# Nanobody substitutions against a YcgL domain

On the YcgL domain-containing protein CS022_00620 from Gammaproteobacteria, this nanobody covers a hydrophobic patch formed by a helix, a strand and their adjoining loops, together with the acidic end of a second helix. All structures here are computed rather than measured, and every effect described rests on how a prediction rates the interface.

Target sequence: MFCAIYKSSKKDGMYLYVKNKDDFSDVPEVLLSNFGKPQFAMMLNLAKREKLAVVDIEKVRQSLDEEGFFLQMPPLPDQTLAHIRAQNTKL

Starting nanobody: QLQLVESGGGLVQAGGSLRLSCTASGSTTMMGWFRQGPGKEREFVAYIIILQGLIYYADSVKGRFTISRDNAKNTLYLQMNSLKSEDTAVYYCAAKAPGPGRENVWGKGTRVTVSS

Co-folded model of the target and the binder:
């Protein structure tokens, strides 16, 4: 399962995961308004991973399957993005 | 087949309180409240994304309205406090079923009238 991850333009450390790049049709309008203009961050292959750095990967899979998106709330400043990028750039 | 039945509307004086209920006939992933005042477009009030536990409110109701859910009864509540005349509207429950091709379903609405 692939997902596309977007950074919030309004709230630092908030990320939105969707099933397909640029497809926000499953995301409630109120959530998108609160999230701001999505800024593409990365593609992620969830099928090849057992863990994610700061979120429960099984909750991400379930949310994508049942709700069509996953909203990651901010944990610590900038730490979450660094972990996602590091994991996706490793060989 | 997902069906939503609202209840709890009525006439209340400004400053008063009401509690709306919405019971779903089946599983839901997202539930919320919208309202339509006289001569106005339908507007968002409150929404819950059930699996993720995310709750959103319109700015006009923050601090006065509280959304909650009884999972065992498949029932969504809207506690409305400090009611104002501008809260007068038909309140609609909305929900989506789980999974791909999920259904957007609306209730028939329950009328709330706030008198001065």
């Amino acid at each position: 399962m692939f997902c596309a991850i977007y950074k919030s333009s309004k709230k630092d450390g908030m990320y939105l995961y969707v099933k397909n790049k640029d497809d926000f049709s499953d995301v409630p309008e109120v959530l998108l308004s609160n999230f701001g203009k999505p800024q593409f961050a990365m593609m992620l292959n969830l099928a090849k991973r057992e863990k994610l750095a700061v979120v429960d990967i099984e909750k991400v899979r379930q949310s994508l399957d049942e709700e069509g998106f996953f909203l990651q709330m901010p944990p610590l400043p900038d730490q979450t993005l660094a972990h996602i990028r590091a994991q996706n750039t490793k060989l | 087949q997902l069906q939503l039945v609202e209840s709890g509307g009525g006439l209340v004086q400004a400053g008063g309180s009401l509690r709306l209920s919405c019971t779903a006939s089946g599983s839901t992933t997202m539930m919320g409240w919208f309202r339509q005042g006289p001569g106005k477009e339908r507007e968002f009030v409150a929404y819950i994304i059930i699996l993720q536990g995310l709750i959103y409110y319109a700015d006009s109701v923050k601090g006065r309205f509280t959304i909650s859910r009884d999972n065992a009864k498949n029932t969504l509540y809207l506690q409305m406090n400090s009611l104002k005349s501008e809260d007068t509207a038909v309140y609609y429950c909305a929900a989506k079923a789980p999974g791909p091709g999920r259904e957007n379903v609306w209730g028939k609405g329950t009328r709330v009238t706030v008198s001065s």

Numbering runs sequentially along each chain, without an antibody scheme. Each round tests one substitution on the baseline, meaning the best design so far.

## Round 1: Gly99 to Tyr

What happens when a glycine in the binder's CDR3 loop becomes a large aromatic residue?

The substitution is predicted to be damaging and is dropped. Gly99 makes a backbone-to-backbone hydrogen bond with target Glu66, whereas the variant has no reliable placement on the target. Such a close approach may leave little room for a ring.

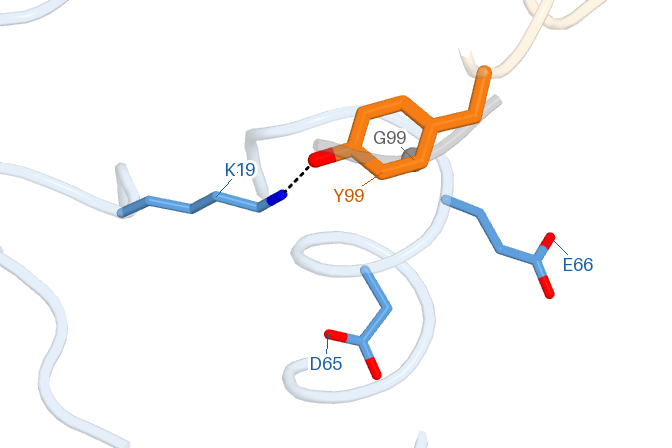
Gly99 to Tyr near target Lys19, Asp65 and Glu66, with the old residue in gray, the new in orange and the target's residues in blue. In every panel, a dashed line is a polar contact in that particular model; the text counts only contacts that most of the models share.

## Round 2: Ile50 to Asn

Can a polar amide replace this isoleucine in the binder's CDR2?

Asparagine is predicted to be damaging, so isoleucine stays. Ile50 only grazes target Glu67, yet the variant's position on the target becomes uncertain. That faint contact does not explain the loss; perhaps isoleucine supports the loop's shape.

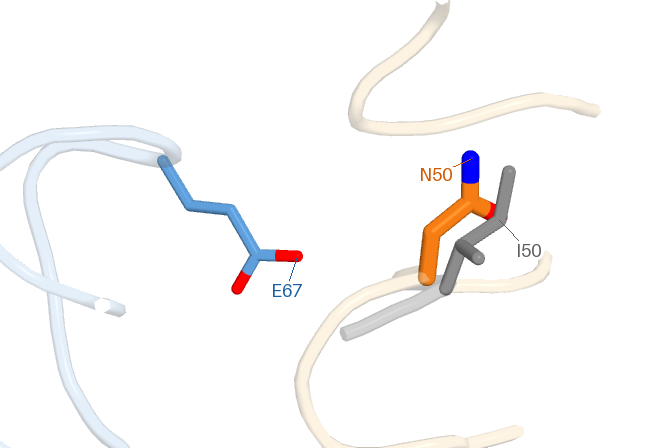
Ile50 to Asn beside target Glu67, with the variant overlaid on the earlier pose.

## Round 3: Gln52 to Leu

How does the binder fare with a nonpolar side chain of similar size here?

This change is predicted to be severely damaging and is set aside. Gln52 rests against target Ser63 and Phe70, and hydrogen-bonds to Glu67 and the backbone of Phe69 and Leu71. Leucine's side chain cannot form these bonds, which probably explains why no convincing complex emerges.

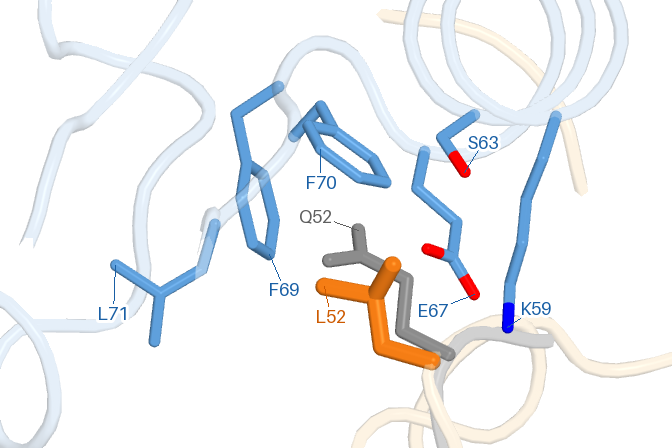
Gln52 to Leu, overlaid on the earlier pose, with target Ser63, Glu67, Phe69, Phe70 and Leu71.

## Round 4: Met30 to Ser

What follows from shortening this methionine in the binder's CDR1?

The result is predicted to be damaging, leaving the baseline unchanged. Met30 lies against target Pro28, Glu67 and Phe69, while the serine variant cannot be placed with confidence. A short, polar side chain probably covers this largely hydrophobic spot poorly.

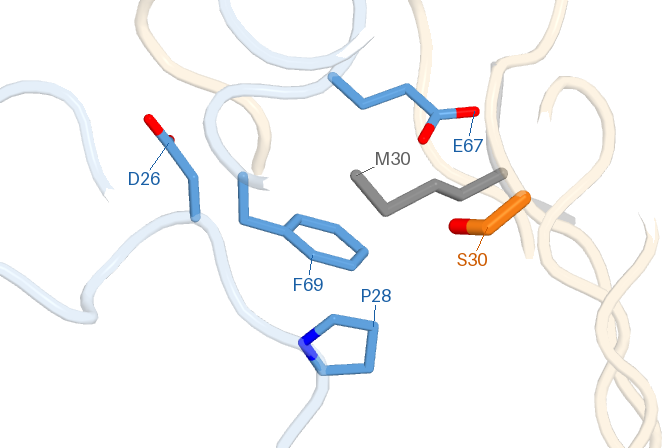
Met30 to Ser with target Asp26, Pro28, Glu67 and Phe69.

## Round 5: Thr29 to Ser

Does removing a methyl group from the neighboring binder residue matter?

It is predicted to be advantageous, and Ser29 joins the baseline. Threonine presses against target Glu66 and Glu67, which serine only brushes. Meanwhile, binder Ile49 gains contacts with target Pro28 and Glu67, and the backbone of binder Ile50 gains a hydrogen bond to Glu67. The smaller residue may let CDR2 settle closer.

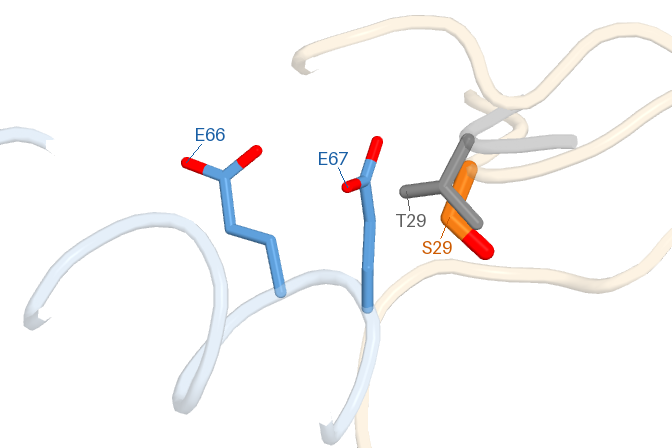
Thr29 to Ser beside target Glu66 and Glu67.

## Round 6: Asn104 to Gln

What does lengthening an amide side chain in the binder's CDR3 do?

Glutamine is predicted to be advantageous and is carried forward with Ser29. Neither the old nor the new residue touches the target consistently, so contacts do not account for the gain.

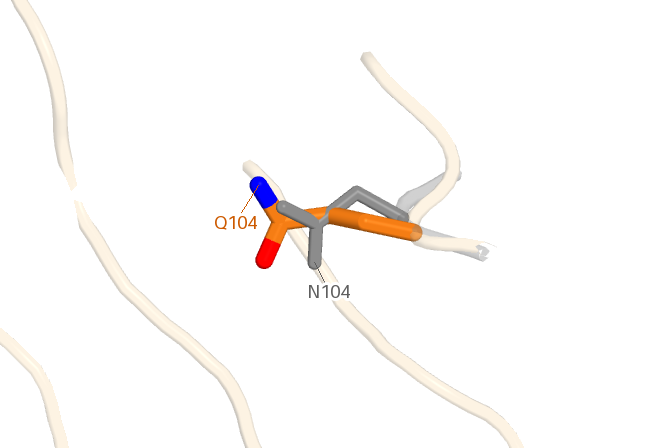
Asn104 to Gln, with no target residue near enough to draw.

## Round 7: Arg102 to Gly

How does the binder respond to removing this positively charged side chain?

Its removal is predicted to be damaging, and Arg102 is retained. Arginine lightly touches target Asp26, whereas glycine has no lasting contact. Weaker attraction to the acidic surface or a looser loop could be responsible, though the contact is too slight to settle the matter.

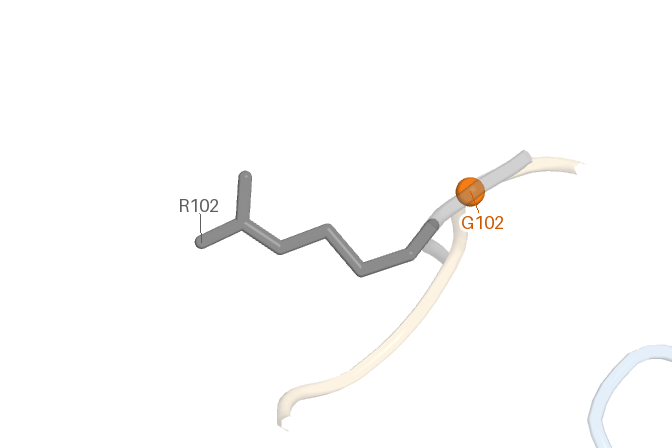
Arg102 to Gly, with no target residue within drawing distance.

## Round 8: Lys96 to Gly

And what if glycine replaces the lysine near the start of the binder's CDR3?

This substitution is predicted to be severely damaging and is discarded. Lys96 skims target Ser25 and Asp26, and without it the binder finds no dependable pose. Such light contacts hardly explain so large an effect. Lysine may supply a helpful charge or brace the loop's base.

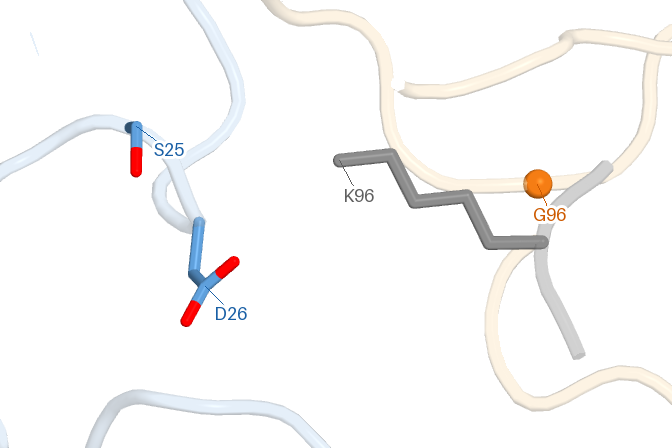
Lys96 to Gly near target Ser25 and Asp26.

## Round 9: Ile49 to Leu

What comes of moving the branch point in this binder side chain?

Leucine is predicted to be severely damaging, so the baseline keeps Ile49. Isoleucine contacts target Pro28, Glu67 and Phe69; leucine meets Leu31, Phe69 and Leu71 in a shifted pose. Binder Met30 loses target Glu67 and Phe69, and binder Tyr47 loses target Pro28. New contacts, including a hydrogen bond from binder Ser29 to target Glu67, apparently fail to compensate. Since both isomers are hydrophobic, shape is the likely cause.

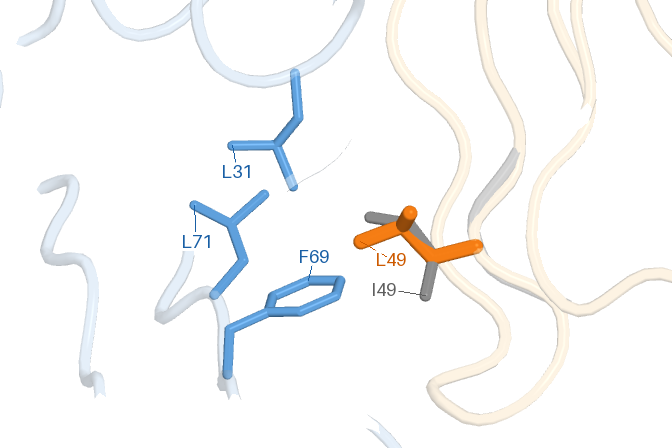
Ile49 to Leu with target Leu31, Phe69 and Leu71, the old binder overlaid on the new pose.

## Round 10: Tyr47 to Ile

How does an aliphatic side chain compare with the ring just before the binder's CDR2?

The swap is predicted to be advantageous, adding Ile47 to a baseline that already carries Ser29 and Gln104. Both tyrosine and isoleucine lean on target Pro28. Elsewhere, binder Ser29 now sits against target Glu67, while binder Met30 gives up target Glu67 and Phe69. A compact hydrophobic residue may fit the proline better, but the contacts alone offer no clear reason.

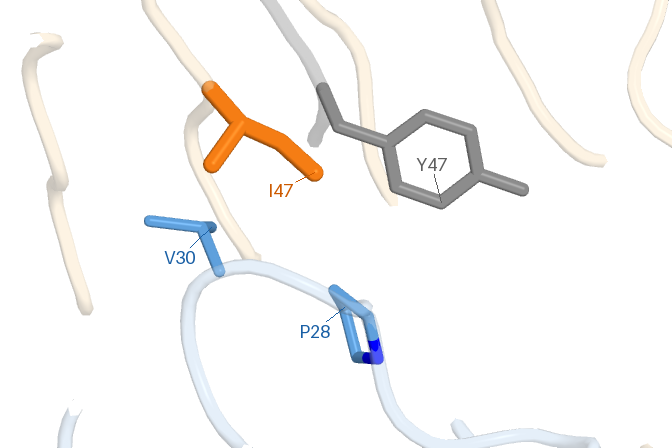
Tyr47 to Ile beside target Pro28 and Val30.

## Round 11: Gln52 to Tyr

Can tyrosine, with its polar hydroxyl, stand in for the binder's glutamine?

Tyrosine is predicted to be severely damaging, and Gln52 remains. Glutamine's hydrogen bonds to target Glu67, Phe69 and Leu71 give way to a complex too uncertain to interpret. Together with the leucine result, this suggests that the site needs a slim amide able to both donate and accept hydrogen bonds.

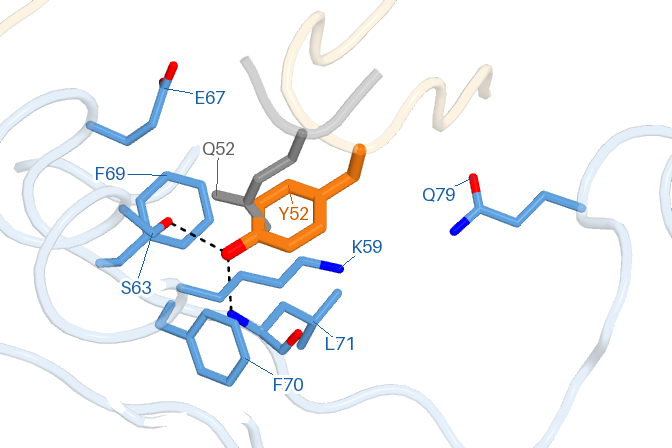
Gln52 to Tyr among target residues including Ser63, Glu67, Phe69, Phe70 and Leu71.

## Round 12: Gly101 to Asn

What is the effect of giving this binder glycine a polar side chain?

Asparagine is predicted to be tolerated, with no clear change, so the baseline stands. The backbone hydrogen bond from Gly101 to target Asp26 disappears, and Asn101 makes no persistent contact. Binder Arg102 forms a salt bridge with Asp26 instead, although it also nears the like-charged target Lys19. These changes may roughly cancel.

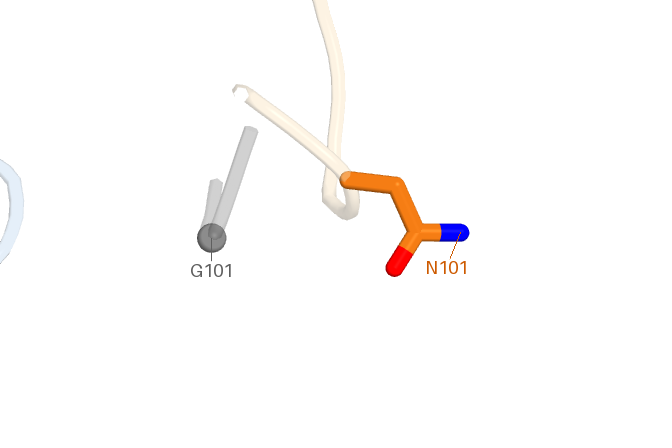
Gly101 to Asn, with the old binder overlaid on the new pose and no target residue close enough to draw.

## Round 13: Gly101 to Pro

What about rigid proline at the same binder position?

Proline is also predicted to be tolerated, an essentially neutral change that is not kept. It has no stable target contact, and the hydrogen bond to target Asp26 again yields to a salt bridge from binder Arg102. As with asparagine, target Glu66 trades contact with binder Leu51 for binder Pro98. The loop seems to have comparable alternative ways of meeting this surface.

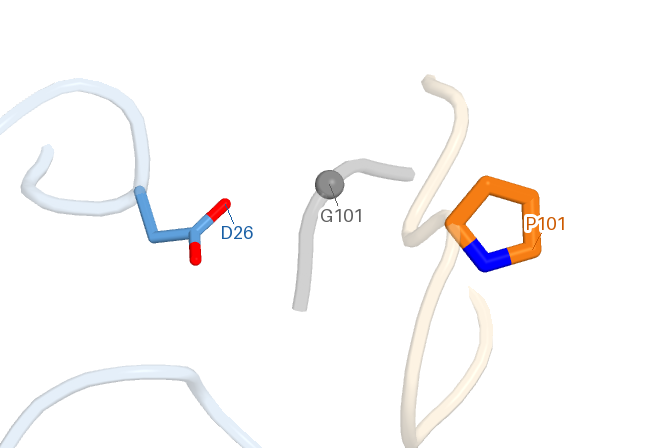
Gly101 to Pro near target Asp26.

## Round 14: Ile49 to Leu

Does leucine behave differently now that the binder carries Ile47?

Once more it is predicted to be severely damaging and is rejected. Leucine keeps target Phe69 but exchanges Pro28 and Glu67 for Leu31. Binder Ile50 loses its backbone hydrogen bond to target Glu67, and binder Gln52 loses both its contact with target Ser63 and its bond to the Phe69 backbone. A new hydrogen bond from binder Tyr56 to target Asn34 seems insufficient. Isoleucine's shape probably keeps its neighbors aligned with their partners.

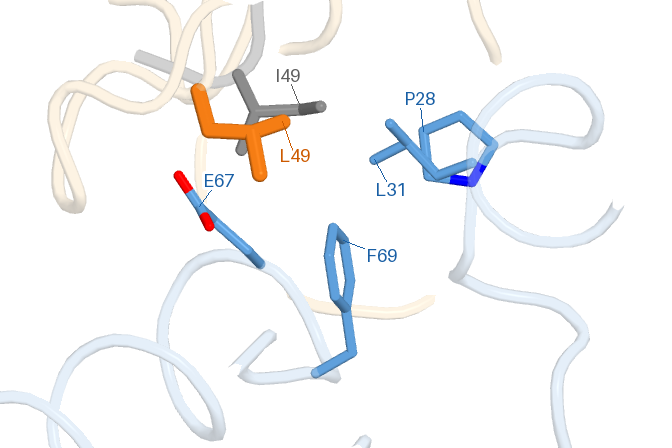
Ile49 to Leu with target Pro28, Leu31, Glu67 and Phe69.

## Round 15: Glu103 to Pro

What happens when proline replaces an acidic residue in the binder's CDR3?

The change is predicted to be tolerated, about level with the baseline, which retains Glu103. Neither residue engages the target steadily. Binder Pro100 gains a contact with target Lys19, to no evident benefit.

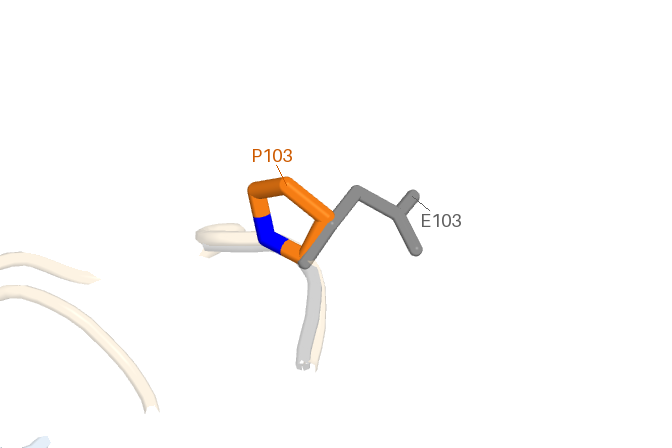
Glu103 to Pro, with no target residue close enough to show.

## Round 16: Tyr56 to Ile

How does isoleucine do in place of the tyrosine just after the binder's CDR2?

Here it is predicted to be tolerated, making little difference, and Tyr56 stays. Tyrosine covers target Val30, Leu31 and Asn34, while isoleucine reaches only the first two. Binder Met30 also loses target Pro28. Covering the valine and leucine may be what counts most at position 56.

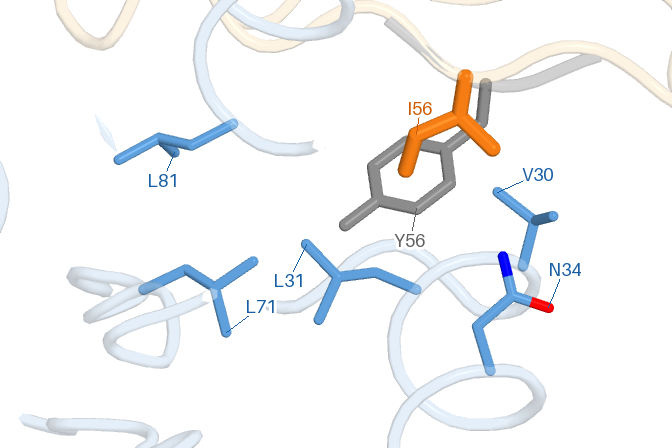
Tyr56 to Ile with target Val30, Leu31, Asn34, Leu71 and Leu81.

## The resulting design

The best design combines Thr29 to Ser, Tyr47 to Ile and Asn104 to Gln. It ranks far above the start, and its interface is predicted with confidence.

Final sequence: QLQLVESGGGLVQAGGSLRLSCTASGSTSMMGWFRQGPGKEREFVAIIIILQGLIYYADSVKGRFTISRDNAKNTLYLQMNSLKSEDTAVYYCAAKAPGPGREQVWGKGTRVTVSS

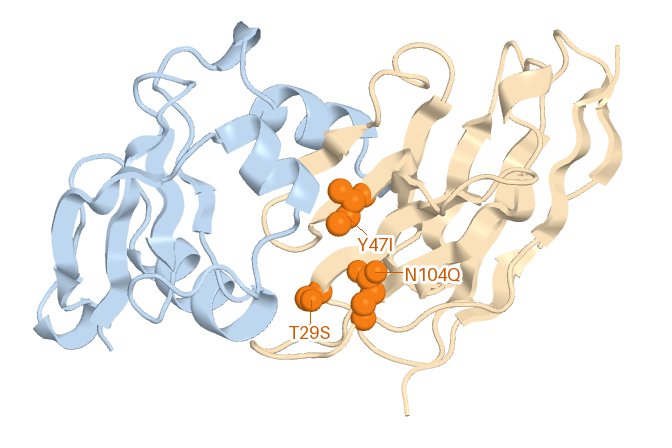
The whole final complex, with the target pale blue, the binder pale orange and side chains that differ from the start as orange spheres.

## What this target wants from a binder

The predictions favor an interface centered on CDR2. Binder Gln52 supplies an amide that bonds to target Glu67 and the backbone of Phe69 and Leu71, while the backbones of binder Ile50 and Leu51 also bond to Glu67. Binder Ile49 provides a beta-branched hydrophobic fit against target Pro28 and Phe69.

Around this center, they favor hydrophobic cover: binder Met30 and Ile47 on target Pro28, and tyrosine or isoleucine at binder position 56 on target Val30 and Leu31. Small residues, binder Ser29 and Gly99, suit the acidic helix end. Lys96, Arg102 and Gln104 are preferred in the binder despite little or no direct contact, whereas positions 101 and 103 accept the alternatives tried.

The binder changes to avoid, by these predictions, are above all leucine or tyrosine at 52, leucine at 49 and glycine at 96. Serine at 30, asparagine at 50, tyrosine at 99 and glycine at 102 are also disfavored.